Mutating an antibody Fv against a carrier domain-containing protein

The target is a carrier domain-containing protein from Actinomycetes.

Target sequence: MHTWDQRFESLLRAVLHDLPDDQQLTADLDTRAAGLTSLAAVDLLLNIEAAYGISIPEDLLKFESFRTPGALWSLVSLVVDRAADTDIANR

Starting heavy chain (HC) and light chain (LC), each numbered sequentially: VH: EVQLVQSGAEVKKPGESLRISCKGSGYTFTSYRITWVRQMPGKGLEWMGRINPSNSNTNYSPSFQGHVTISADKSISTAYLQWSSLKASDTAMYYCARAASELVYALAYWGQGTLVTVSS VL: DIQMTQSPSSLSASVGDRVTITCRASQSINTYVNWYQQKPGKAPKLLIYANFYLASGVPSRFSGSGSGTDFTLTISSLQPEDFATYYCQQDRPRLPHTFGQGTKVEIK

Computed backbone of the complex, before any changes:
Amino acid sequence: MHTWDQRFESLLRAVLHDLPDDQQLTADLDTRAAGLTSLAAVDLLLNIEAAYGISIPEDLLKFESFRTPGALWSLVSLVVDRAADTDIANR
Amino acid sequence: EVQLVQSGAEVKKPGESLRISCKGSGYTFTSYRITWVRQMPGKGLEWMGRINPSNSNTNYSPSFQGHVTISADKSISTAYLQWSSLKASDTAMYYCARAASELVYALAYWGQGTLVTVSS
Amino acid sequence: DIQMTQSPSSLSASVGDRVTITCRASQSINTYVNWYQQKPGKAPKLLIYANFYLASGVPSRFSGSGSGTDFTLTISSLQPEDFATYYCQQDRPRLPHTFGQGTKVEIK
């Protein structure tokens, strides 16, 4: 069971060319086995940053972040929520 | 290198006041929050509260609200944990800790701990 | 506040064993789970942040899994230096950032 939204689901499926349309995108899915290439991972990152209005600090980016949907979503949601958390009320 | 150095062990009686300290070095002190964590003898870790040294914004766990005061003096890169009237139940190890980064709140850097013993 | 409940409270294991420790949150915390190791007389050491990511210098035999309310720390092949007490902690955006009660891993 995953907790990400449809936006993330669509962006990720767009680069997982070997994932059948009727197969569930699970948090522990091996994205390389589902067809994710290094070039596509860069495009995915840029599309995620645009879709969520974030900039992921390069010191948080790791190759491991792209190995599974769960790891990638964890990083994305951390940046989304912590950027909001840097507002005055939470600083 | 990032270091958090805490003041030494304290032996106190109930009703006495106490302030313990946590000095940060090796980084820009005002860029990171300091968290205080209690560990009673033989027990687990308890999140007490957190201060942002740049603006003194401070948040407490409900269990500690009104019982301790967290403060900082940014001119000397030091955070404080303070009691106005100690109780025997305040006997514990107290740690200060700092987040890994501005976005990663996990506590990557820890002081060595300050043992506070409160007994009649 | 969110309660974090670890199980087991303690376990005995041998070098080489696969060890799992679970942590349950009283409310969904997405993947905002950190794991710490503490040895007697020492400050805690961060192992894992955001459920999936190893802190600097932490060996790859440690891993985190789960989401929502149920989380697991796994040590794939227990080493002599891994005998310690382990704590989970949630750090979702709202404070406080509560800890679990701990799990002691002892030599069998």

Nothing here is measured in a lab: every structure and every effect is a computed prediction.

Mutant 1. The starting design is our first reference, and the mutation is LC T31M, in CDR-L1, where threonine hydrogen-bonds to target S74. With LC T31M in place, predicted binding is stronger than for the reference. Methionine lies against target G70, W73 and S74, while LC N30 gains a hydrogen bond to target W73 and LC Y32 gains contact with target R82. The longer, nonpolar side chain probably covers enough surface to repay the lost bond. This mutant becomes the reference.

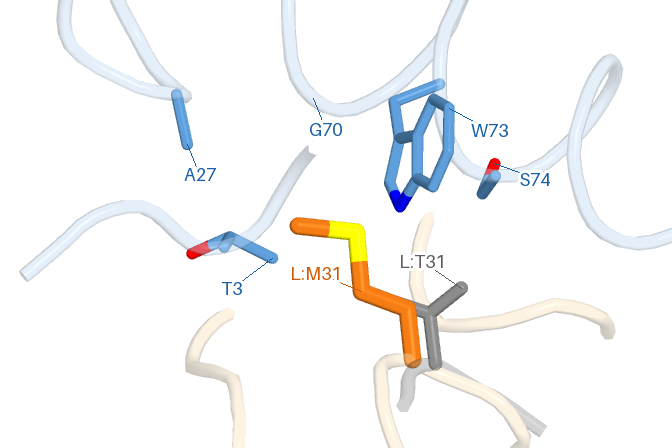
LC T31M near target G70, W73 and S74, with the old side chain in gray, the new one in orange and target residues in blue. The close-ups each come from a single predicted structure, whose polar contacts are dashed; the discussion ignores those that don't recur across predictions.

Mutant 2. LC Y32T comes with LC D91Q. The tyrosine, in CDR-L1, rests on target L78, D81 and R82 and hydrogen-bonds to D81 and the S77 backbone. The aspartate, in CDR-L3, holds target R82 through a salt bridge and a backbone hydrogen bond. It seems that this pair is highly unfavorable to predicted binding. No reliable pose emerges, so there are no new contacts to read. Losing the ring, the charge or both could be responsible. The reference stays.

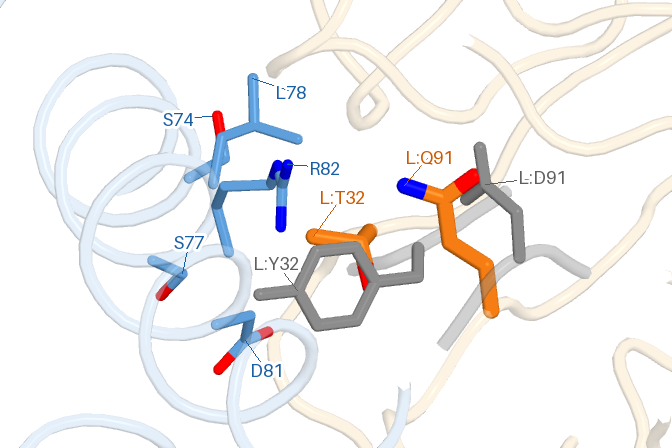
LC Y32T and LC D91Q near target S77, L78, D81 and R82.

Mutant 3. HC N55D and LC N30D each turn an amide into an acid. HC N55, in CDR-H2, only grazes target D87, whereas LC N30, in CDR-L1, hydrogen-bonds to target W73 and S77. With these mutations, modelled binding weakens. HC D55 has no lasting contact. LC D30 keeps both bonds and adds one to target T3, but LC P93 loses touch with target D81. Extra negative charge may suit this acidic target poorly, though we cannot say which site matters. Neither mutation is kept.

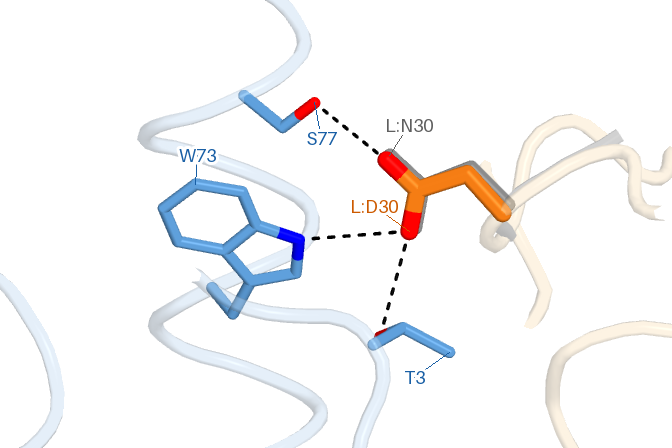
LC N30D near target T3, W73 and S77.

Mutant 4. HC N52Y replaces a CDR-H2 asparagine that touches and hydrogen-bonds to target D87, and LC M31Q replaces the methionine lying on target G70, W73 and S74. With both in place, binding is predicted to be far weaker than for the reference. The complex has no dependable pose. Tyrosine may be too bulky for its site, or glutamine too polar to stand in for methionine, but both ideas are guesses. The reference is unchanged.

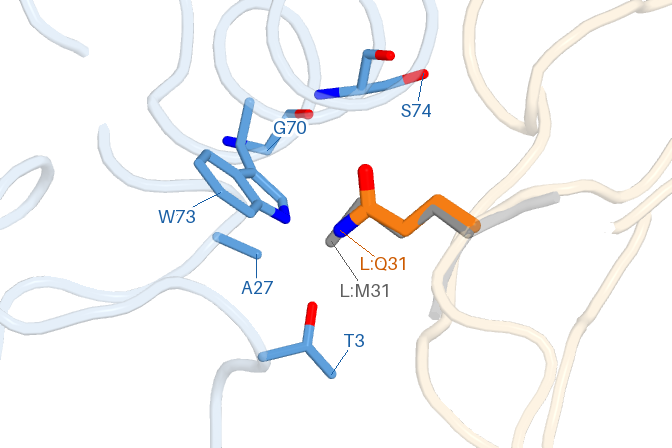
LC M31Q near target G70, W73 and S74.

Mutant 5. LC N30R and LC Y32K put two positive charges into CDR-L1. The asparagine bonds to target W73 and S77, and the tyrosine spans target S77, L78, D81 and R82. Placed in the reference, the pair appears very unfavorable to computed binding, and it is dropped. The pose is again too uncertain to interpret. This mutant shares the loss of the LC 32 ring with mutant 2, which suggests that a broad aromatic face matters on this helix, although neither isolates it.

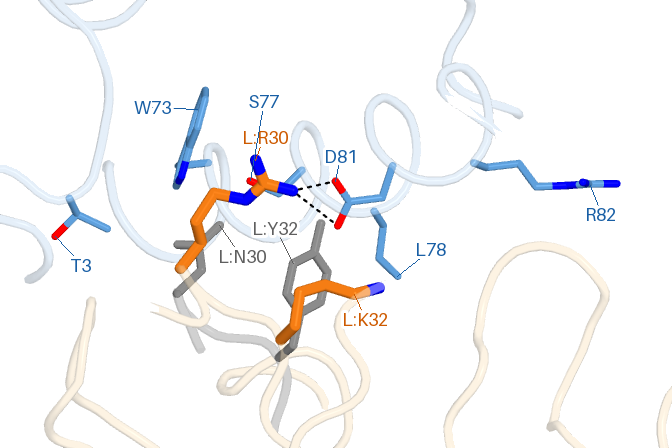
LC N30R and LC Y32K near target W73, S77, L78, D81 and R82.

Mutant 6. HC R33T changes a CDR-H1 arginine that, in the current reference, forms a salt bridge with target D87. With HC R33T, predicted binding weakens. The pose shifts, threonine hydrogen-bonds to target N90, and HC Y105 also comes to touch that residue. In this setting, those neutral contacts apparently do not make up for the lost charge pair. The arginine stays.

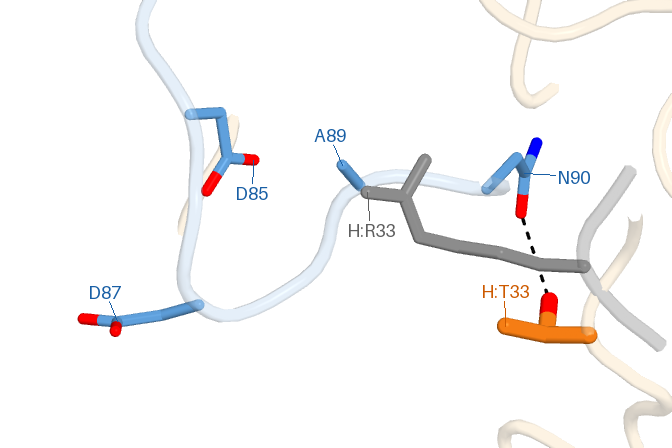
HC R33T near target D87 and N90.

Mutant 7. HC L103F is paired with LC P93K. The leucine, in CDR-H3, sits against target P57, L60 and R82 and makes a backbone hydrogen bond to R82. The proline, in CDR-L3, touches target D81. With both in place, expected binding is about the same as for the reference. Phenylalanine keeps the leucine's contacts and also reaches target V79 and A83, while lysine finds no stable partner. CDR-L1 gains some contacts and loses others. The nonpolar patch seems to have room for a ring, and gains may offset losses. The reference stands.

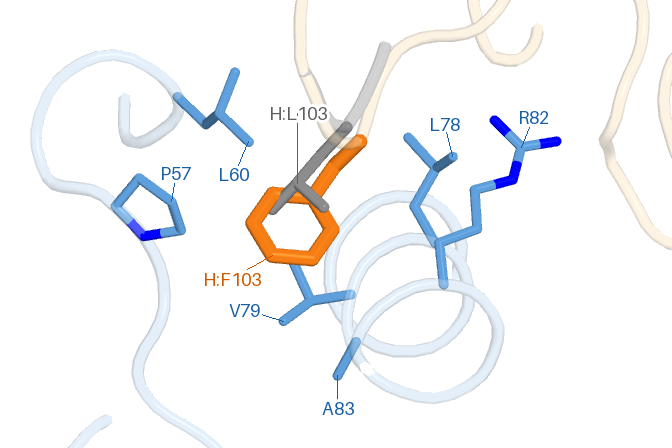
HC L103F near target P57, L60, V79, R82 and A83.

Mutant 8. HC L103I alters the same leucine on target P57, L60 and R82, and LC F52V alters a CDR-L2 ring that covers target G70, A71 and S74. It seems that this combination is unfavorable to modelled binding. Isoleucine preserves the leucine's contacts, but valine reaches only target A71, and other LC residues lose contact with target K62, W73 and R82. Reduced coverage by the smaller valine is a plausible cause, though isoleucine may contribute. Both mutations are discarded.

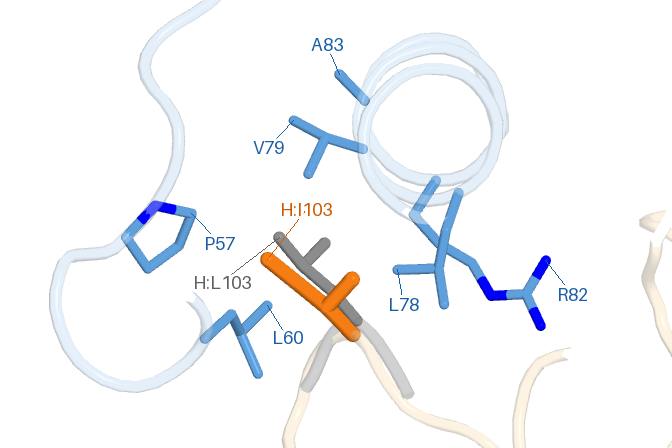
HC L103I near target P57, L60 and R82.

Mutant 9. HC Y105W accompanies LC P93E. The CDR-H3 tyrosine lies against target R82 and D85 and hydrogen-bonds to D85, and the proline touches target D81. With these mutations, predicted binding improves. Tryptophan contacts only target R82, and glutamate sits near the like charge of target D81. The contacts do not explain the gain, although a larger ring might pair better with arginine's flat, charged end. Both mutations enter the reference.

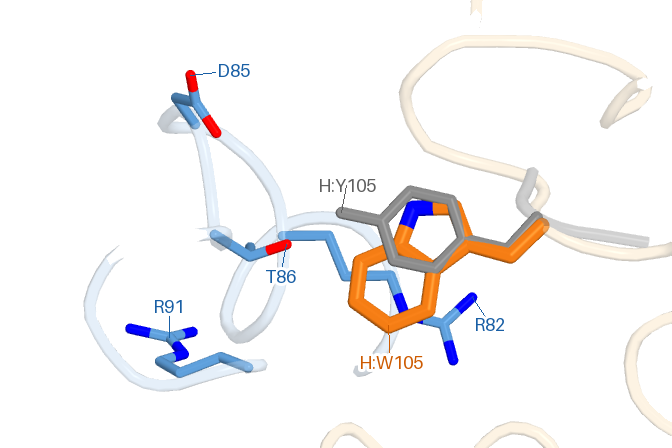
HC Y105W near target R82 and D85.

Mutant 10. LC M31I and LC Y32F change neighbors in CDR-L1. Methionine now touches target T3, G70, W73 and S74. Tyrosine rests on target L78 and R82 and hydrogen-bonds to D81 and the S77 backbone. With both in place, computed binding is stronger than for the reference. The pose shifts: isoleucine meets target S77, and phenylalanine lies across S77, L78, D81 and R82 without the hydroxyl's bonds. HC L103 reaches target V79, LC Y49 reaches target L78, and LC A50 gains a backbone hydrogen bond to target S74, while LC F52 and Y53 lose some contacts. A better nonpolar fit along the helix may be the reason. Both are carried forward.

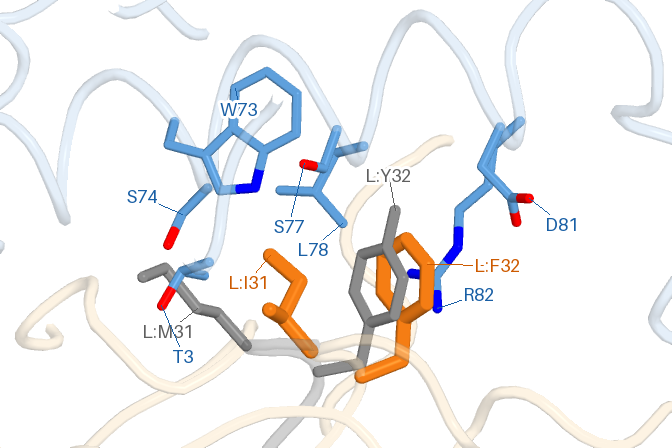
LC M31I and LC Y32F near target W73, S77, L78, D81 and R82.

Mutant 11. HC W105H replaces the ring lying on target R82, and LC R94G replaces a CDR-L3 arginine with no persistent target contact. The pair seems strongly unfavorable to predicted binding. Histidine still touches target R82 and hydrogen-bonds to it, and glycine has no steady partner. Hydrogen bonds appear elsewhere, but packing contacts with target L78, V79 and R91 are lost. The smaller ring may support the interface less well, or glycine may loosen its loop. We keep the reference.

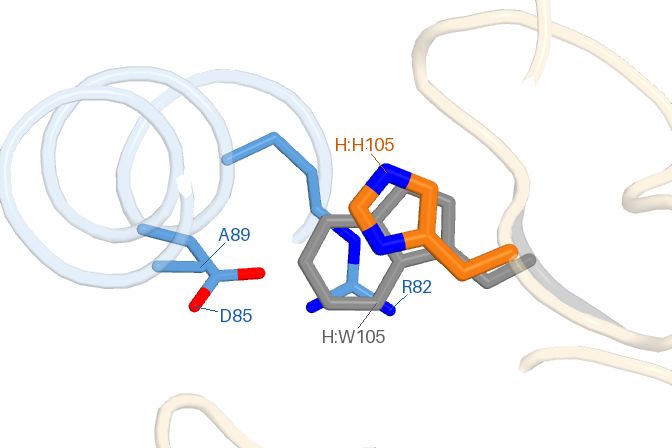
HC W105H near target R82, D85 and A89.

Mutant 12. HC E102H changes a CDR-H3 glutamate that forms a salt bridge with target R91, the last residue of the sequence shown. With HC E102H, modelled binding weakens sharply. Histidine merely brushes target T86, the pose moves, and packing contacts with target L78, V79 and R91 again drop away. Because this mutation comes alone, we can reasonably infer that the charge pair helps hold the whole arrangement. The glutamate is retained.

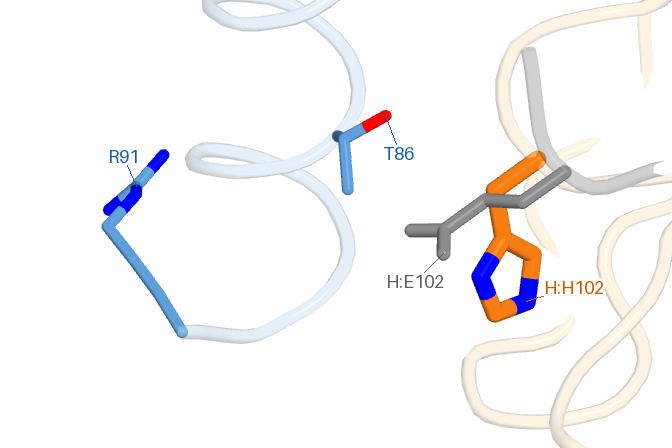
HC E102H near target T86 and R91.

Mutant 13. LC F32Y returns a hydroxyl to the ring that covers target S77, L78, D81 and R82. With it in place, predicted binding is far weaker than for the reference. Tyrosine regains its bonds to target D81 and the S77 backbone, and a few contacts form elsewhere. However, LC I31, Y49 and A50 lose their packing against target S77, L78 and S74, respectively. The cost may come from disturbing these neighbors in this particular design. Phenylalanine stays.

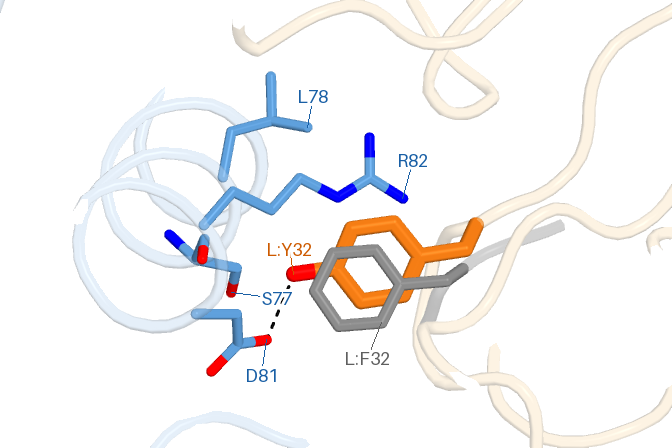
LC F32Y near target S77, L78, D81 and R82.

Mutant 14. HC R33S comes with LC Y53L. The arginine now only leans on target R91. The tyrosine, in CDR-L2, touches target S65, A71 and S74 and hydrogen-bonds to S65. It seems that this pair is favorable to computed binding. HC S33 hydrogen-bonds to the backbone of target I88 and R91, and its own backbone also bonds to that of R91. Leucine keeps target A71 and S74, HC W105 gains contact with target R91, and LC A50 loses its packing against target S74. A small serine may let the target's tail come closer, and unlike in mutant 6 there is no salt bridge to lose. Neither mutation can be credited alone, and both join the reference.

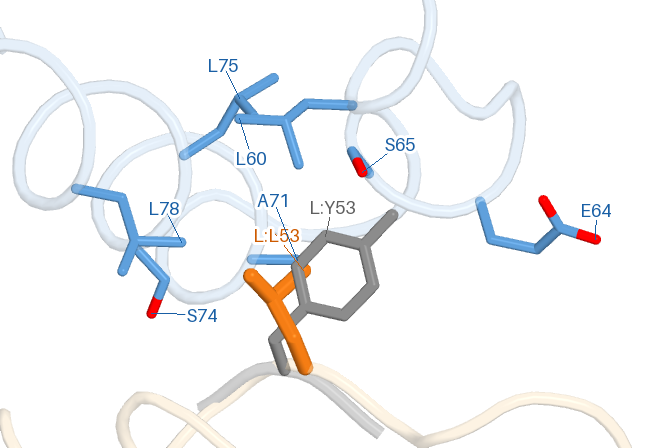
LC Y53L near target S65, A71 and S74.

Mutant 15. LC F32Y is now made in the new reference, where phenylalanine still spans target S77, L78, D81 and R82. With LC F32Y, predicted binding holds steady. Tyrosine forms the same hydrogen bonds as in mutant 13, but this time its neighbors lose nothing. The effect of the hydroxyl therefore appears to depend on its surroundings, and its bonds bring no evident net gain. The reference keeps phenylalanine.

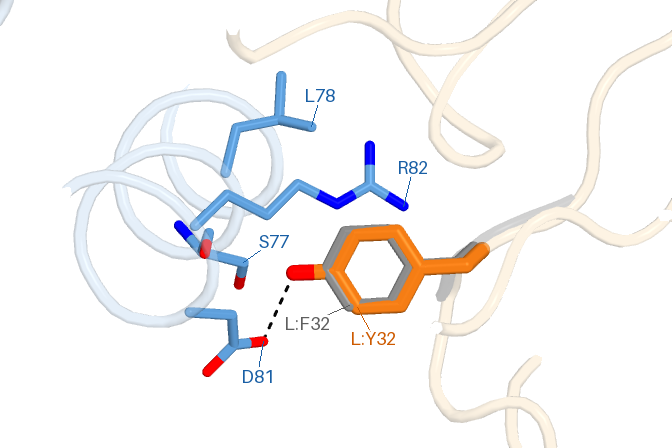
LC F32Y beside target S77, L78, D81 and R82.

Mutant 16. LC D91Q, now on its own, replaces the aspartate that engages target R82 with a salt bridge and a backbone hydrogen bond. With it in place, expected binding is weaker than for the reference. Glutamine keeps the backbone bond but cannot form the salt bridge, and HC L103 loses its own backbone bond to target R82. The negative charge probably both attracts the arginine and positions it for the heavy chain. The mutation is not kept.

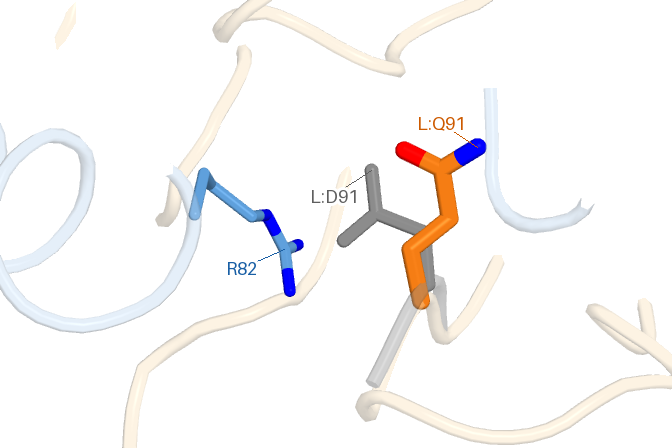
LC D91Q near target R82.

The best design overall is mutant 14, which is predicted to bind far better than the start. It carries HC R33S and Y105W, together with LC T31I, Y32F, Y53L and P93E.

Final sequences: VH: EVQLVQSGAEVKKPGESLRISCKGSGYTFTSYSITWVRQMPGKGLEWMGRINPSNSNTNYSPSFQGHVTISADKSISTAYLQWSSLKASDTAMYYCARAASELVWALAYWGQGTLVTVSS VL: DIQMTQSPSSLSASVGDRVTITCRASQSINIFVNWYQQKPGKAPKLLIYANFLLASGVPSRFSGSGSGTDFTLTISSLQPEDFATYYCQQDRERLPHTFGQGTKVEIK

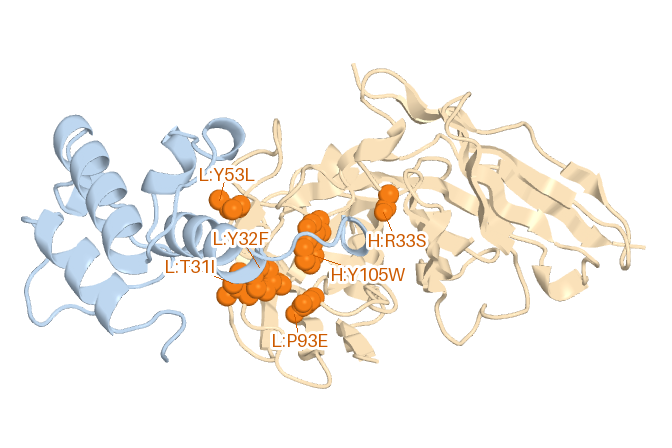
The whole final complex, with the target in pale blue, the binder in pale orange and side chains that differ from the start as orange spheres.

The predictions favor a binder that surrounds target R82, with an acid at LC 91, a large aromatic at HC 105, and a nonpolar side chain such as leucine at HC 103, which also covers target P57, L60 and V79. Along the helix from target G70 to R82, they favor nonpolar coverage: a ring at LC 32, most dependably phenylalanine, methionine or isoleucine at LC 31, and probably a ring at LC 52, with leucine accepted at LC 53. At the target's tail, they favor an acid at HC 102 to pair with target R91 and, in the final setting, a small serine at HC 33 that bonds to the target backbone.

They disfavor removing the acid at either HC 102 or LC 91, or giving up a salt bridge at HC 33 while one is present. Less certainly, since these changes come in pairs, they disfavor replacing the rings at LC 32, LC 52 and HC 105 with smaller or charged side chains, and adding acids at HC 55 and LC 30 together. Extra hydrogen bonds do not reliably improve predicted binding here, especially when they come at the cost of packing along the helix.